The target is vacuolar protein-sorting-associated protein 25 from ticks (Ixodoidea).

Target sequence: MSEFEWPWQYNFPPFFTLQPTLATKEKQLEAWSSLILNYHRAHRAYVLDVTEALSSPLFHNKTISRKLSVEALRDILNAMSERGTVAWADKQRSRCYVFWRSPEEWGKLVYEWADASGHLNSVCTFYELVQGDDTTDTEFAGLDVDVLRLALQALEKQGKAELITFDGSEGVKFF

Starting minibinder sequence: MSRYLRRLYRRLAELKEMLAAAEAVDAGGGEAARRKARRVIKLRSAIFNVIFDIAEEKERQRRAQ

Structure prediction before any mutation:
């Protein structure tokens, strides 16, 4: 199991200021994208709140007294959104989902579990999938509900699932 | 050390010298100050880029062992 390590760029003070030349900015954005994805994966985190994140160790290196501006962070997240590794959760762009594993990949993991465990042609609730006793050892245990919904929607588009709403609860039927 | 890495380190040293020279210019104000600022920014970005190239080449060589 690989563990999270801060990349060399995190201790390079100019890394915290978006660079003006296109080629250098592209390298910088790729490095930030990798760092953001790896950090969230290591913490099993799915959602980034922009205001809270700016004060976190991810975007504020106190050892070298450097932090991203809100404008730089938004530029980085917008670039990630264009590539599909981030999705904004609101129109104000105050929160986003960080896809260190894509909804399609999450959907595949959930479907493989459903197939292997005898749940095809039956209904599971979202709660059973992410917090239920039968899924505690799965990779998707504890998955954010909005990310789960995106994953199941990807399966529904493939004809492998149908999302169902009943009595204030959300569920899914796998095929 | 490979010839490519030696070339990158030589370029880095050249850029650092150019940056020091650019920063030392007493441009006063106005357009001269703006030209100095633009040159300093370009040199710092070029240094940033060479540092990235050095780091990438070191990683490529480590994987090739």
């Amino acid at each position: 199991m690989s563990e999270f390590e801060w990349p060399w760029q995190y201790n390079f003070p100019p890394f915290f200021t978006l660079q003006p030349t296109l080629a250098t900015k592209e390298k910088q954005l790729e490095a930030w994208s990798s760092l953001i994805l790896n950090y969230h994966r290591a913490h099993r985190a799915y959602v980034l709140d922009v205001t809270e994140a700016l004060s976190s160790p991810l975007f504020h290196n106190k050892t070298i007294s450097r932090k991203l501006s809100v404008e730089a962070l938004r530029d980085i997240l917008n670039a990630m959104s264009e590539r599909g590794t981030v999705a904004w959760a609101d129109k104000q762009r105050s929160r986003c989902y960080v896809f260190w594993r894509s909804p399609e990949e999450w959907g595949k993991l959930v479907y493989e579990w459903a197939d292997a465990s005898g749940h095809l042609n039956s209904v599971c609730t979202f709660y059973e999938l992410v917090q239920g006793d039968d899924t505690t050892d799965t990779e998707f245990a504890g998955l954010d509900v909005d990310v789960l919904r995106l994953a199941l929607q990807a399966l529904e588009k493939q004809g492998k699932a149908e999302l169902i709403t009943f009595d204030g609860s959300e569920g899914v039927k796998f095929f | 050390m490979s010839r490519y890495l030696r070339r990158l380190y030589r370029r880095l040293a050249e850029l650092k010298e150019m940056l020091a020279a650019a920063e030392a210019v007493d441009a006063g104000g106005g357009e001269a100050a703006r030209r100095k600022a633009r040159r300093v920014i370009k040199l710092r970005s070029a240094i940033f880029n060479v540092i990235f190239d050095i780091a990438e080449e070191k990683e490529r060589q480590r994987r090739a062992q």

Nothing was measured in the laboratory; every structure and every effect on binding is a model's prediction.

The first step, E56K in the binder's second helix, was computed to be strongly unfavorable. E56 had no consistent contact with the target, yet with lysine there the binder could not be placed reliably. The contacts did not explain this. The starting design remained the reference, the best design so far, on which each new mutation was made and judged.

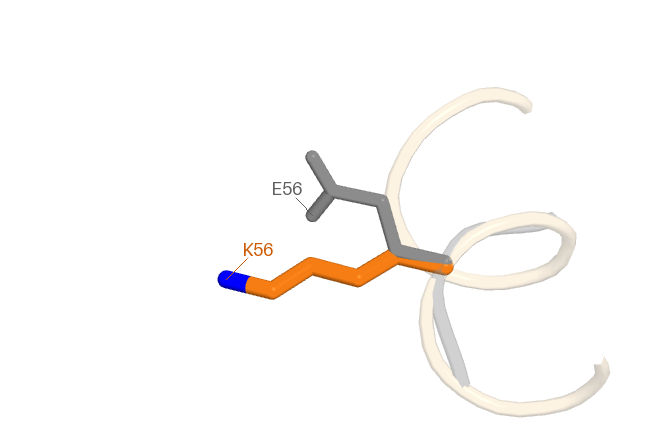
E56K laid onto the earlier design's pose, with no target residue near enough to draw; close-ups show the old side chain in gray, the new one in orange and target residues in blue. Here and below, any dashes link polar atoms that lie close in one sampled model; only those that persist from model to model count as bonds in the text.

F48Q was computed to be unfavorable. The binder's phenylalanine had rested among target residues F12, P14, F15, Q19, T24 and Q28, whereas the glutamine variant had no dependable bound position. A flexible, polar amide was probably a poor substitute for a flat hydrocarbon ring in this partly aromatic site. F48 stayed.

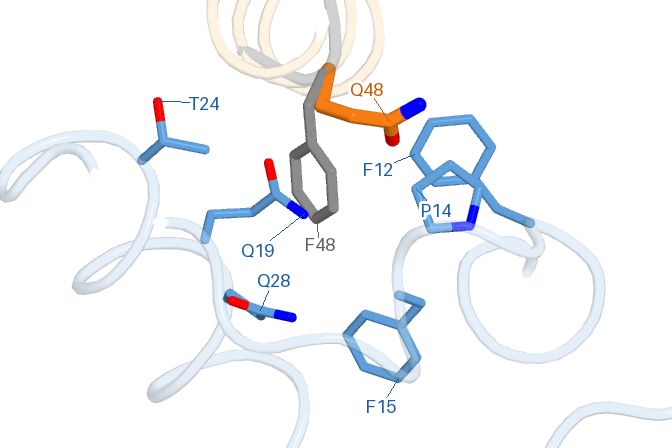
F48Q laid onto the earlier pose, with target F12, P14, F15, Q19, T24 and Q28.

The next step, F52W, was computed to be favorable. Phenylalanine had touched target W8, Q9, K27 and A31; tryptophan kept these and also reached F12, F15 and Q28, suggesting that the larger ring filled the site better. Elsewhere, binder N49 gained a hydrogen bond to target T24, while binder S45, F48 and I51 lost their packing against target P20, F15 and W8, respectively. This variant became the reference.

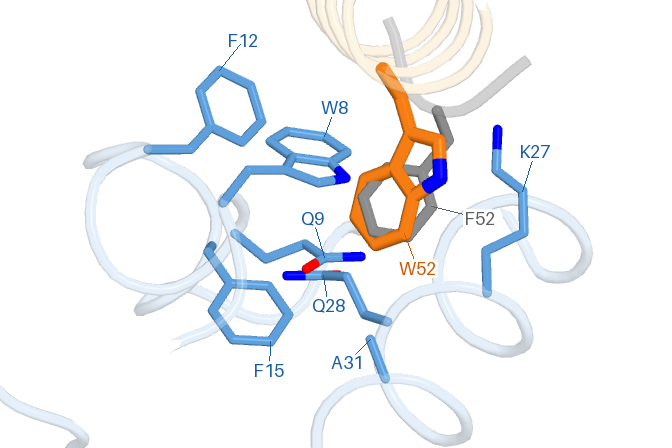
F52W with target W8, Q9, F12, F15, K27, Q28 and A31.

E56K was tried again, now alongside W52, and was computed to be favorable. Both glutamate and lysine lay against target W8. Binder S45 gained a hydrogen bond to target T24, and binder A55 met target F12. In exchange, binder N49 and W52 stopped packing against target T24 and A31, respectively, and binder D53 lost its salt bridge to target K27. These trades offered no simple explanation, but the contrast with the first step showed that a mutation's predicted effect can depend on its neighbors. K56 was carried forward.

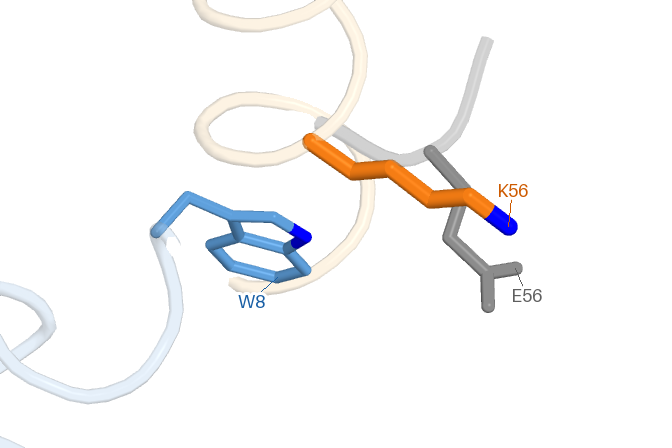
E56K beside target W8.

For R63F, the computed effect was unfavorable. The binder's arginine had formed a salt bridge with target E5, and phenylalanine found no lasting partner. The mutation seemed to give up a charge pair without earning any hydrophobic contact in return, so R63 was retained.

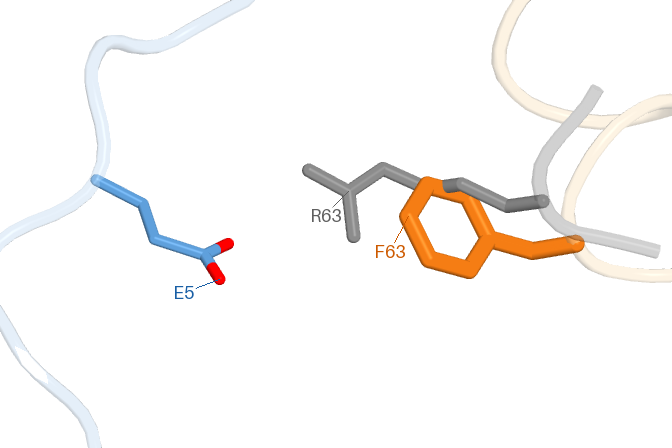
R63F with target E5.

I41S was computed to be unfavorable. Isoleucine only grazed target P20 and T21, and serine grazed P20 alone. Such faint contacts explained little, although serine's lower tendency to form a helix may have contributed. The reference kept I41.

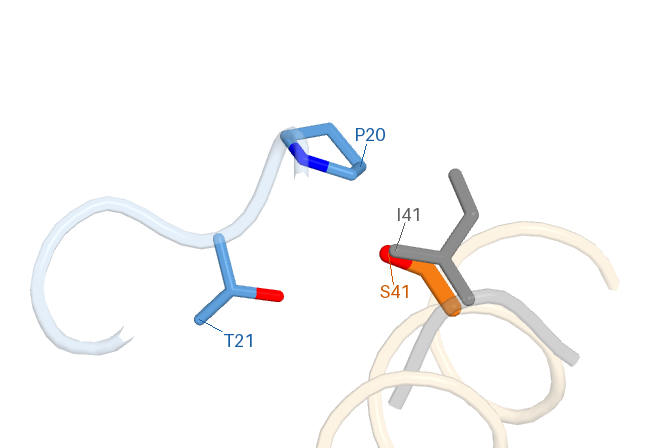
I41S near target P20 and T21.

The step to N49L came out as unfavorable in the computation. The binder's asparagine had hydrogen bonded to target T24 and K27. Leucine, similar in size but nonpolar, touched both without bonding, and the hydrogen bond from binder S45 to target T24 also disappeared. Packing alone apparently could not replace the polar links, and the mutation was set aside.

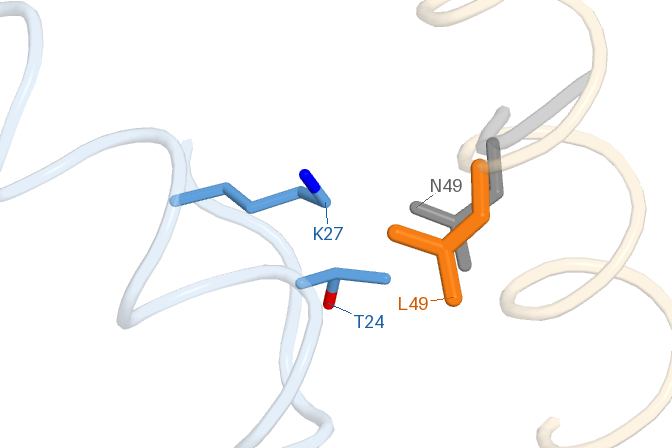
N49L with target T24 and K27.

At the same position, N49S was computed to be unfavorable. Serine preserved the hydrogen bond to target K27 but not the one to T24. Being polar was thus probably not enough: asparagine's longer amide, with separate donor and acceptor groups, could serve both partners. N49 remained.

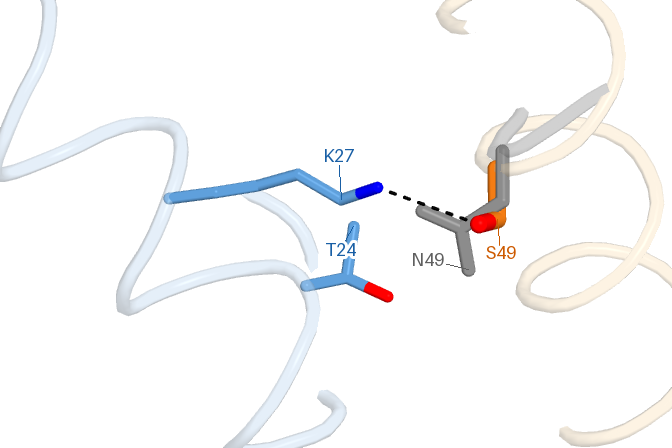
N49S with target T24 and K27.

S45P was computed to be strongly unfavorable. The binder's serine had nestled against target T21 and hydrogen bonded to T21 and T24, whereas proline scarcely reached either. Proline has neither a hydroxyl nor a backbone amide hydrogen, so it likely disturbed the second helix as well as removing those bonds. It was not adopted.

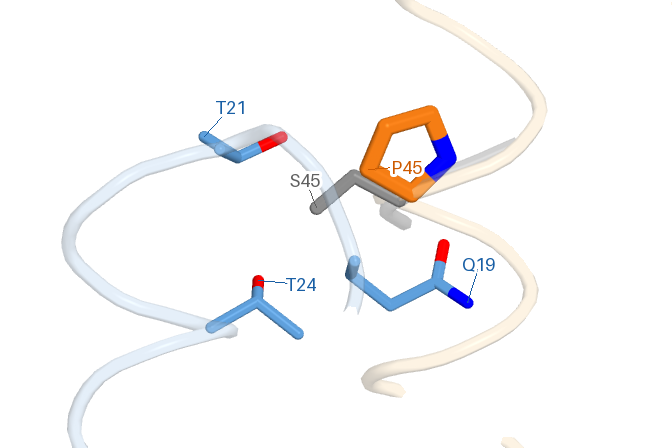
S45P with target Q19, T21 and T24.

With A55G, the outcome was computed to be unfavorable. Alanine's methyl group had fitted against target W8 and F12, and glycine merely brushed W8. Binder W52 regained target A31 and binder R62 formed a salt bridge with target E5, while binder S45 lost its packing against target T21. The gains apparently did not offset the lost packing and glycine's greater flexibility, and A55 stayed.

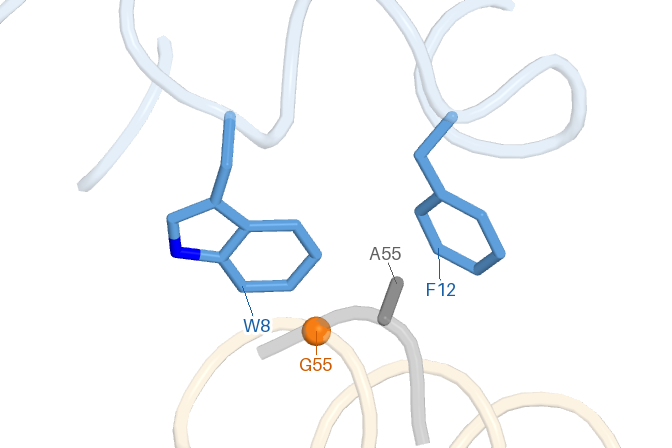
A55G with target W8 and F12.

A55R followed and was computed to be highly unfavorable. Where alanine had sat against target W8 and F12, the long, charged arginine left the model with no trustworthy arrangement of the complex. Together with the glycine result, this suggested a space that suited a methyl group but had little room for more. The reference was unchanged.

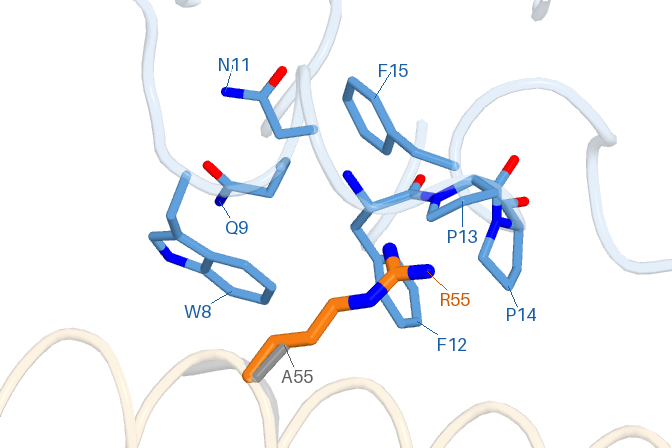
A55R laid onto the earlier pose, with target W8, Q9, N11, F12, P13, P14 and F15.

The computed effect of N49Y was strongly unfavorable. Tyrosine replaced the hydrogen bonds to target T24 and K27 with one to the backbone of target A23, and leaned against K27. Like leucine and serine, it failed to bond to both original partners, and its bulk may have added to the cost. Asparagine was kept.

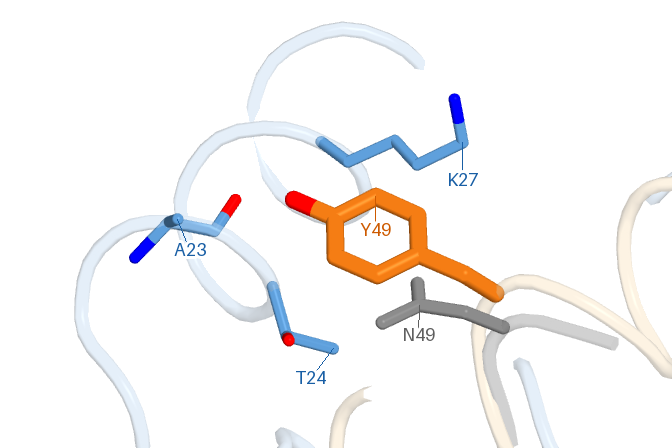
N49Y with target A23, T24 and K27.

F48A was computed to be unfavorable by a wide margin. In the reference, the ring contacted target F12, P14, Q19, T24 and Q28; cut back to a methyl group, it left the binder without a reliable placement. Alanine and glutamine both pointed to F48 as a likely anchor, and it stayed.

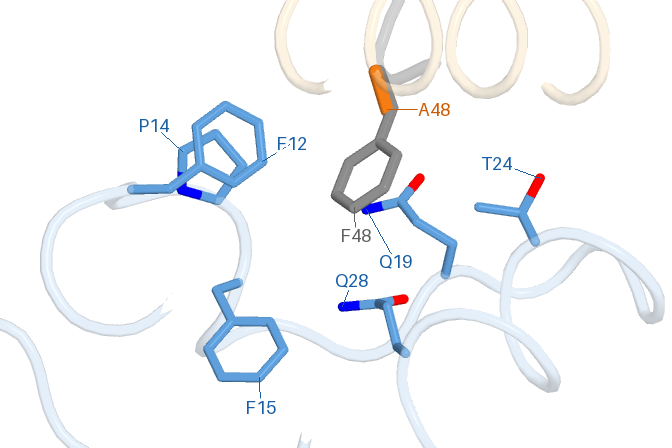
F48A laid onto the earlier pose, with target F12, P14, F15, Q19, T24 and Q28.

Next came I51E, which was computed to be favorable. Isoleucine and glutamate both lay against target F12, so the contacts did not account for the gain. Possibly glutamate's methylene groups maintained the packing while its carboxylate faced water. E51 joined W52 and K56 in the reference.

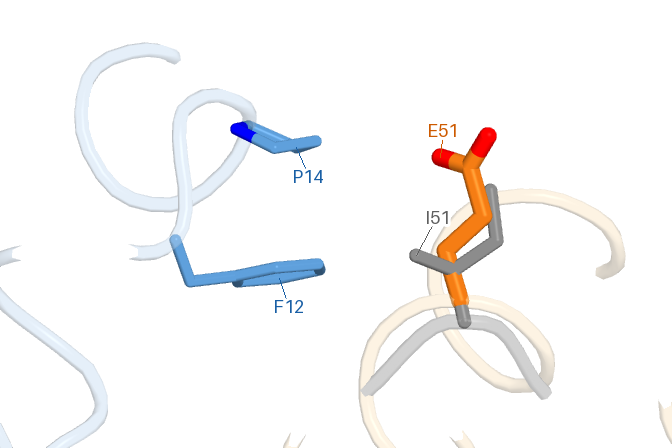
I51E with target F12 and P14.

E59D was computed to be about neutral. Aspartate has the same charge as glutamate but is one methylene shorter, and both touched target W8. That contact seemed not to need the extra length. With no clear gain, the reference kept E59.

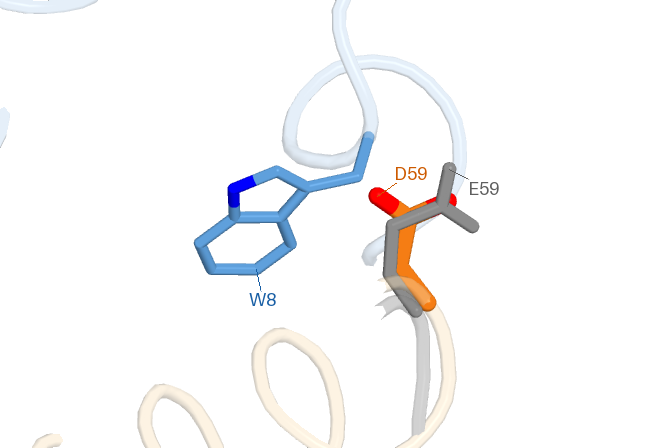
E59D beside target W8.

For S45D, the computation showed essentially no change. Aspartate reproduced serine's hydrogen bonds to target T21 and T24, along with its packing against T21. Set beside the proline result, this suggested that the position could accept another small polar residue if those bonds survived. S45 was retained.

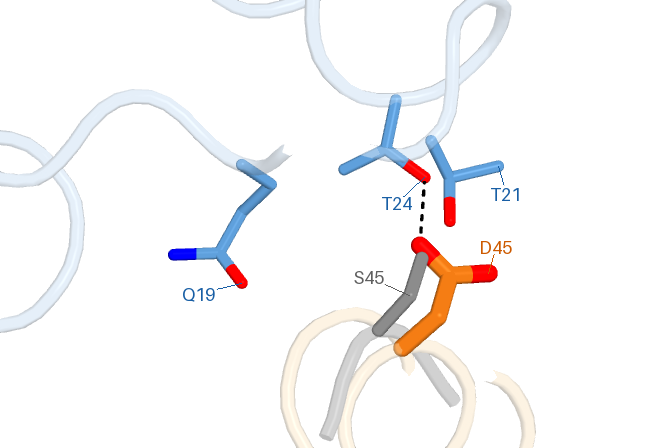
S45D with target Q19, T21 and T24.

W52V was computed to be strongly unfavorable. The binder's tryptophan had spanned target W8, Q9, F12, F15 and K27, and the valine variant could not be positioned with any certainty. A short, branched side chain presumably could not cover that surface, so W52 stayed.

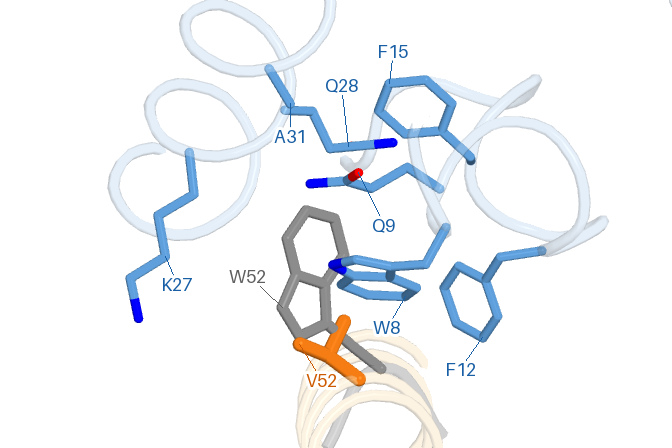
W52V laid onto the earlier pose, with target W8, Q9, F12, F15, K27, Q28 and A31.

The mutation E59I was computed to be roughly neutral. Isoleucine rested against target W8 as glutamate had. Since acidic and hydrophobic side chains fared alike, charge appeared to matter little at this binder position. The reference did not change.

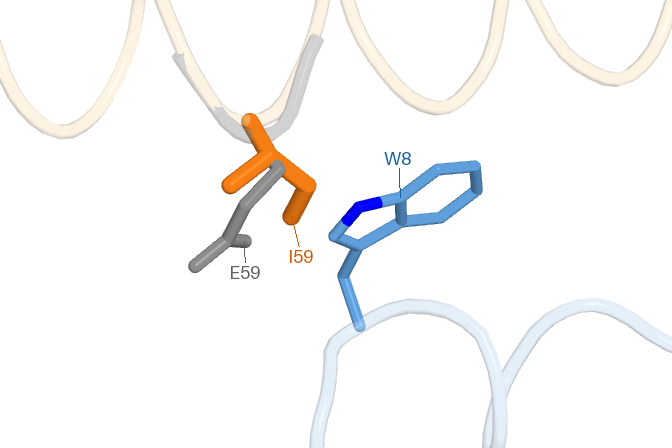
E59I beside target W8.

With W52E, the result was computed to be highly unfavorable. Tryptophan's contacts with target W8, Q9, F12, F15 and K27 gave way to an uncertain binding arrangement. Although target K27 offered an opposite charge, glutamate, like valine, probably lacked the broad ring surface this site preferred. It was not carried forward.

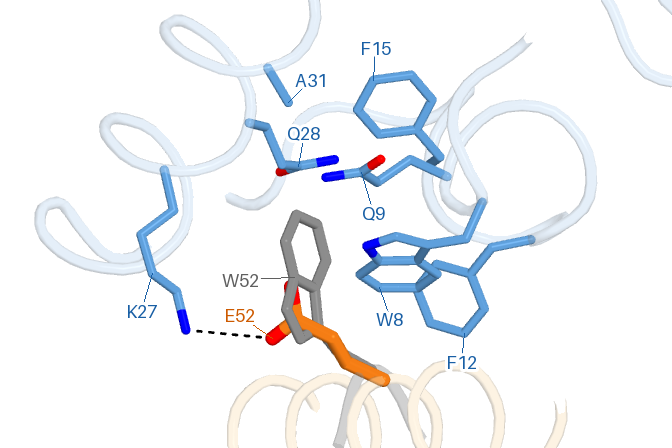
W52E laid onto the earlier pose, with target W8, Q9, F12, F15, K27, Q28 and A31.

The best design of the series carried I51E, F52W and E56K. It was computed to be far more favorable than the start, and its interface was predicted with confidence.

Final minibinder sequence: MSRYLRRLYRRLAELKEMLAAAEAVDAGGGEAARRKARRVIKLRSAIFNVEWDIAKEKERQRRAQ

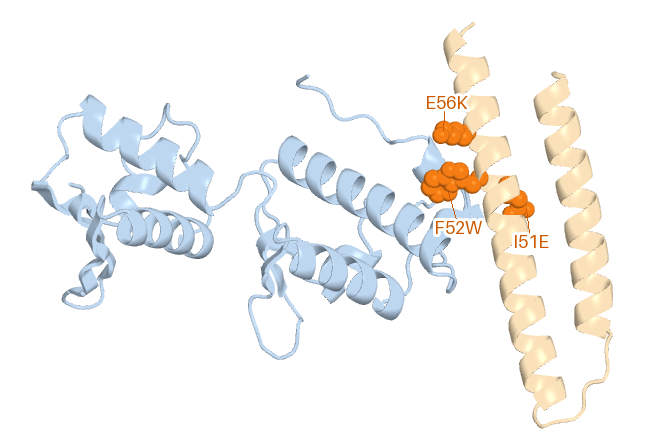
The whole final complex, with the target in pale blue, the binder in pale orange and the side chains from I51E, F52W and E56K as orange spheres.

Overall, the predictions favored a binder whose second helix presented two aromatic anchors: phenylalanine at 48, against target F12, P14, Q19, T24 and Q28, and tryptophan at 52, against target W8, Q9, F12, F15 and K27. Beside these they favored specific hydrogen bonds, from serine or aspartate at 45 to target T21 and T24, and from asparagine at 49 to target T24 and K27. Alanine suited binder position 55, close against target W8 and F12.

Around this core, the predictions preferred glutamate to isoleucine at binder position 51, and lysine at 56 only when W52 was present. Binder I41 and R63 each did better than the one replacement tried, while position 59 accepted glutamate, aspartate or isoleucine. The changes predicted to be worth avoiding were smaller or polar nonaromatic residues at 48 and 52, proline at 45, side chains at 49 that failed to bond to both partners, and glycine or arginine at 55.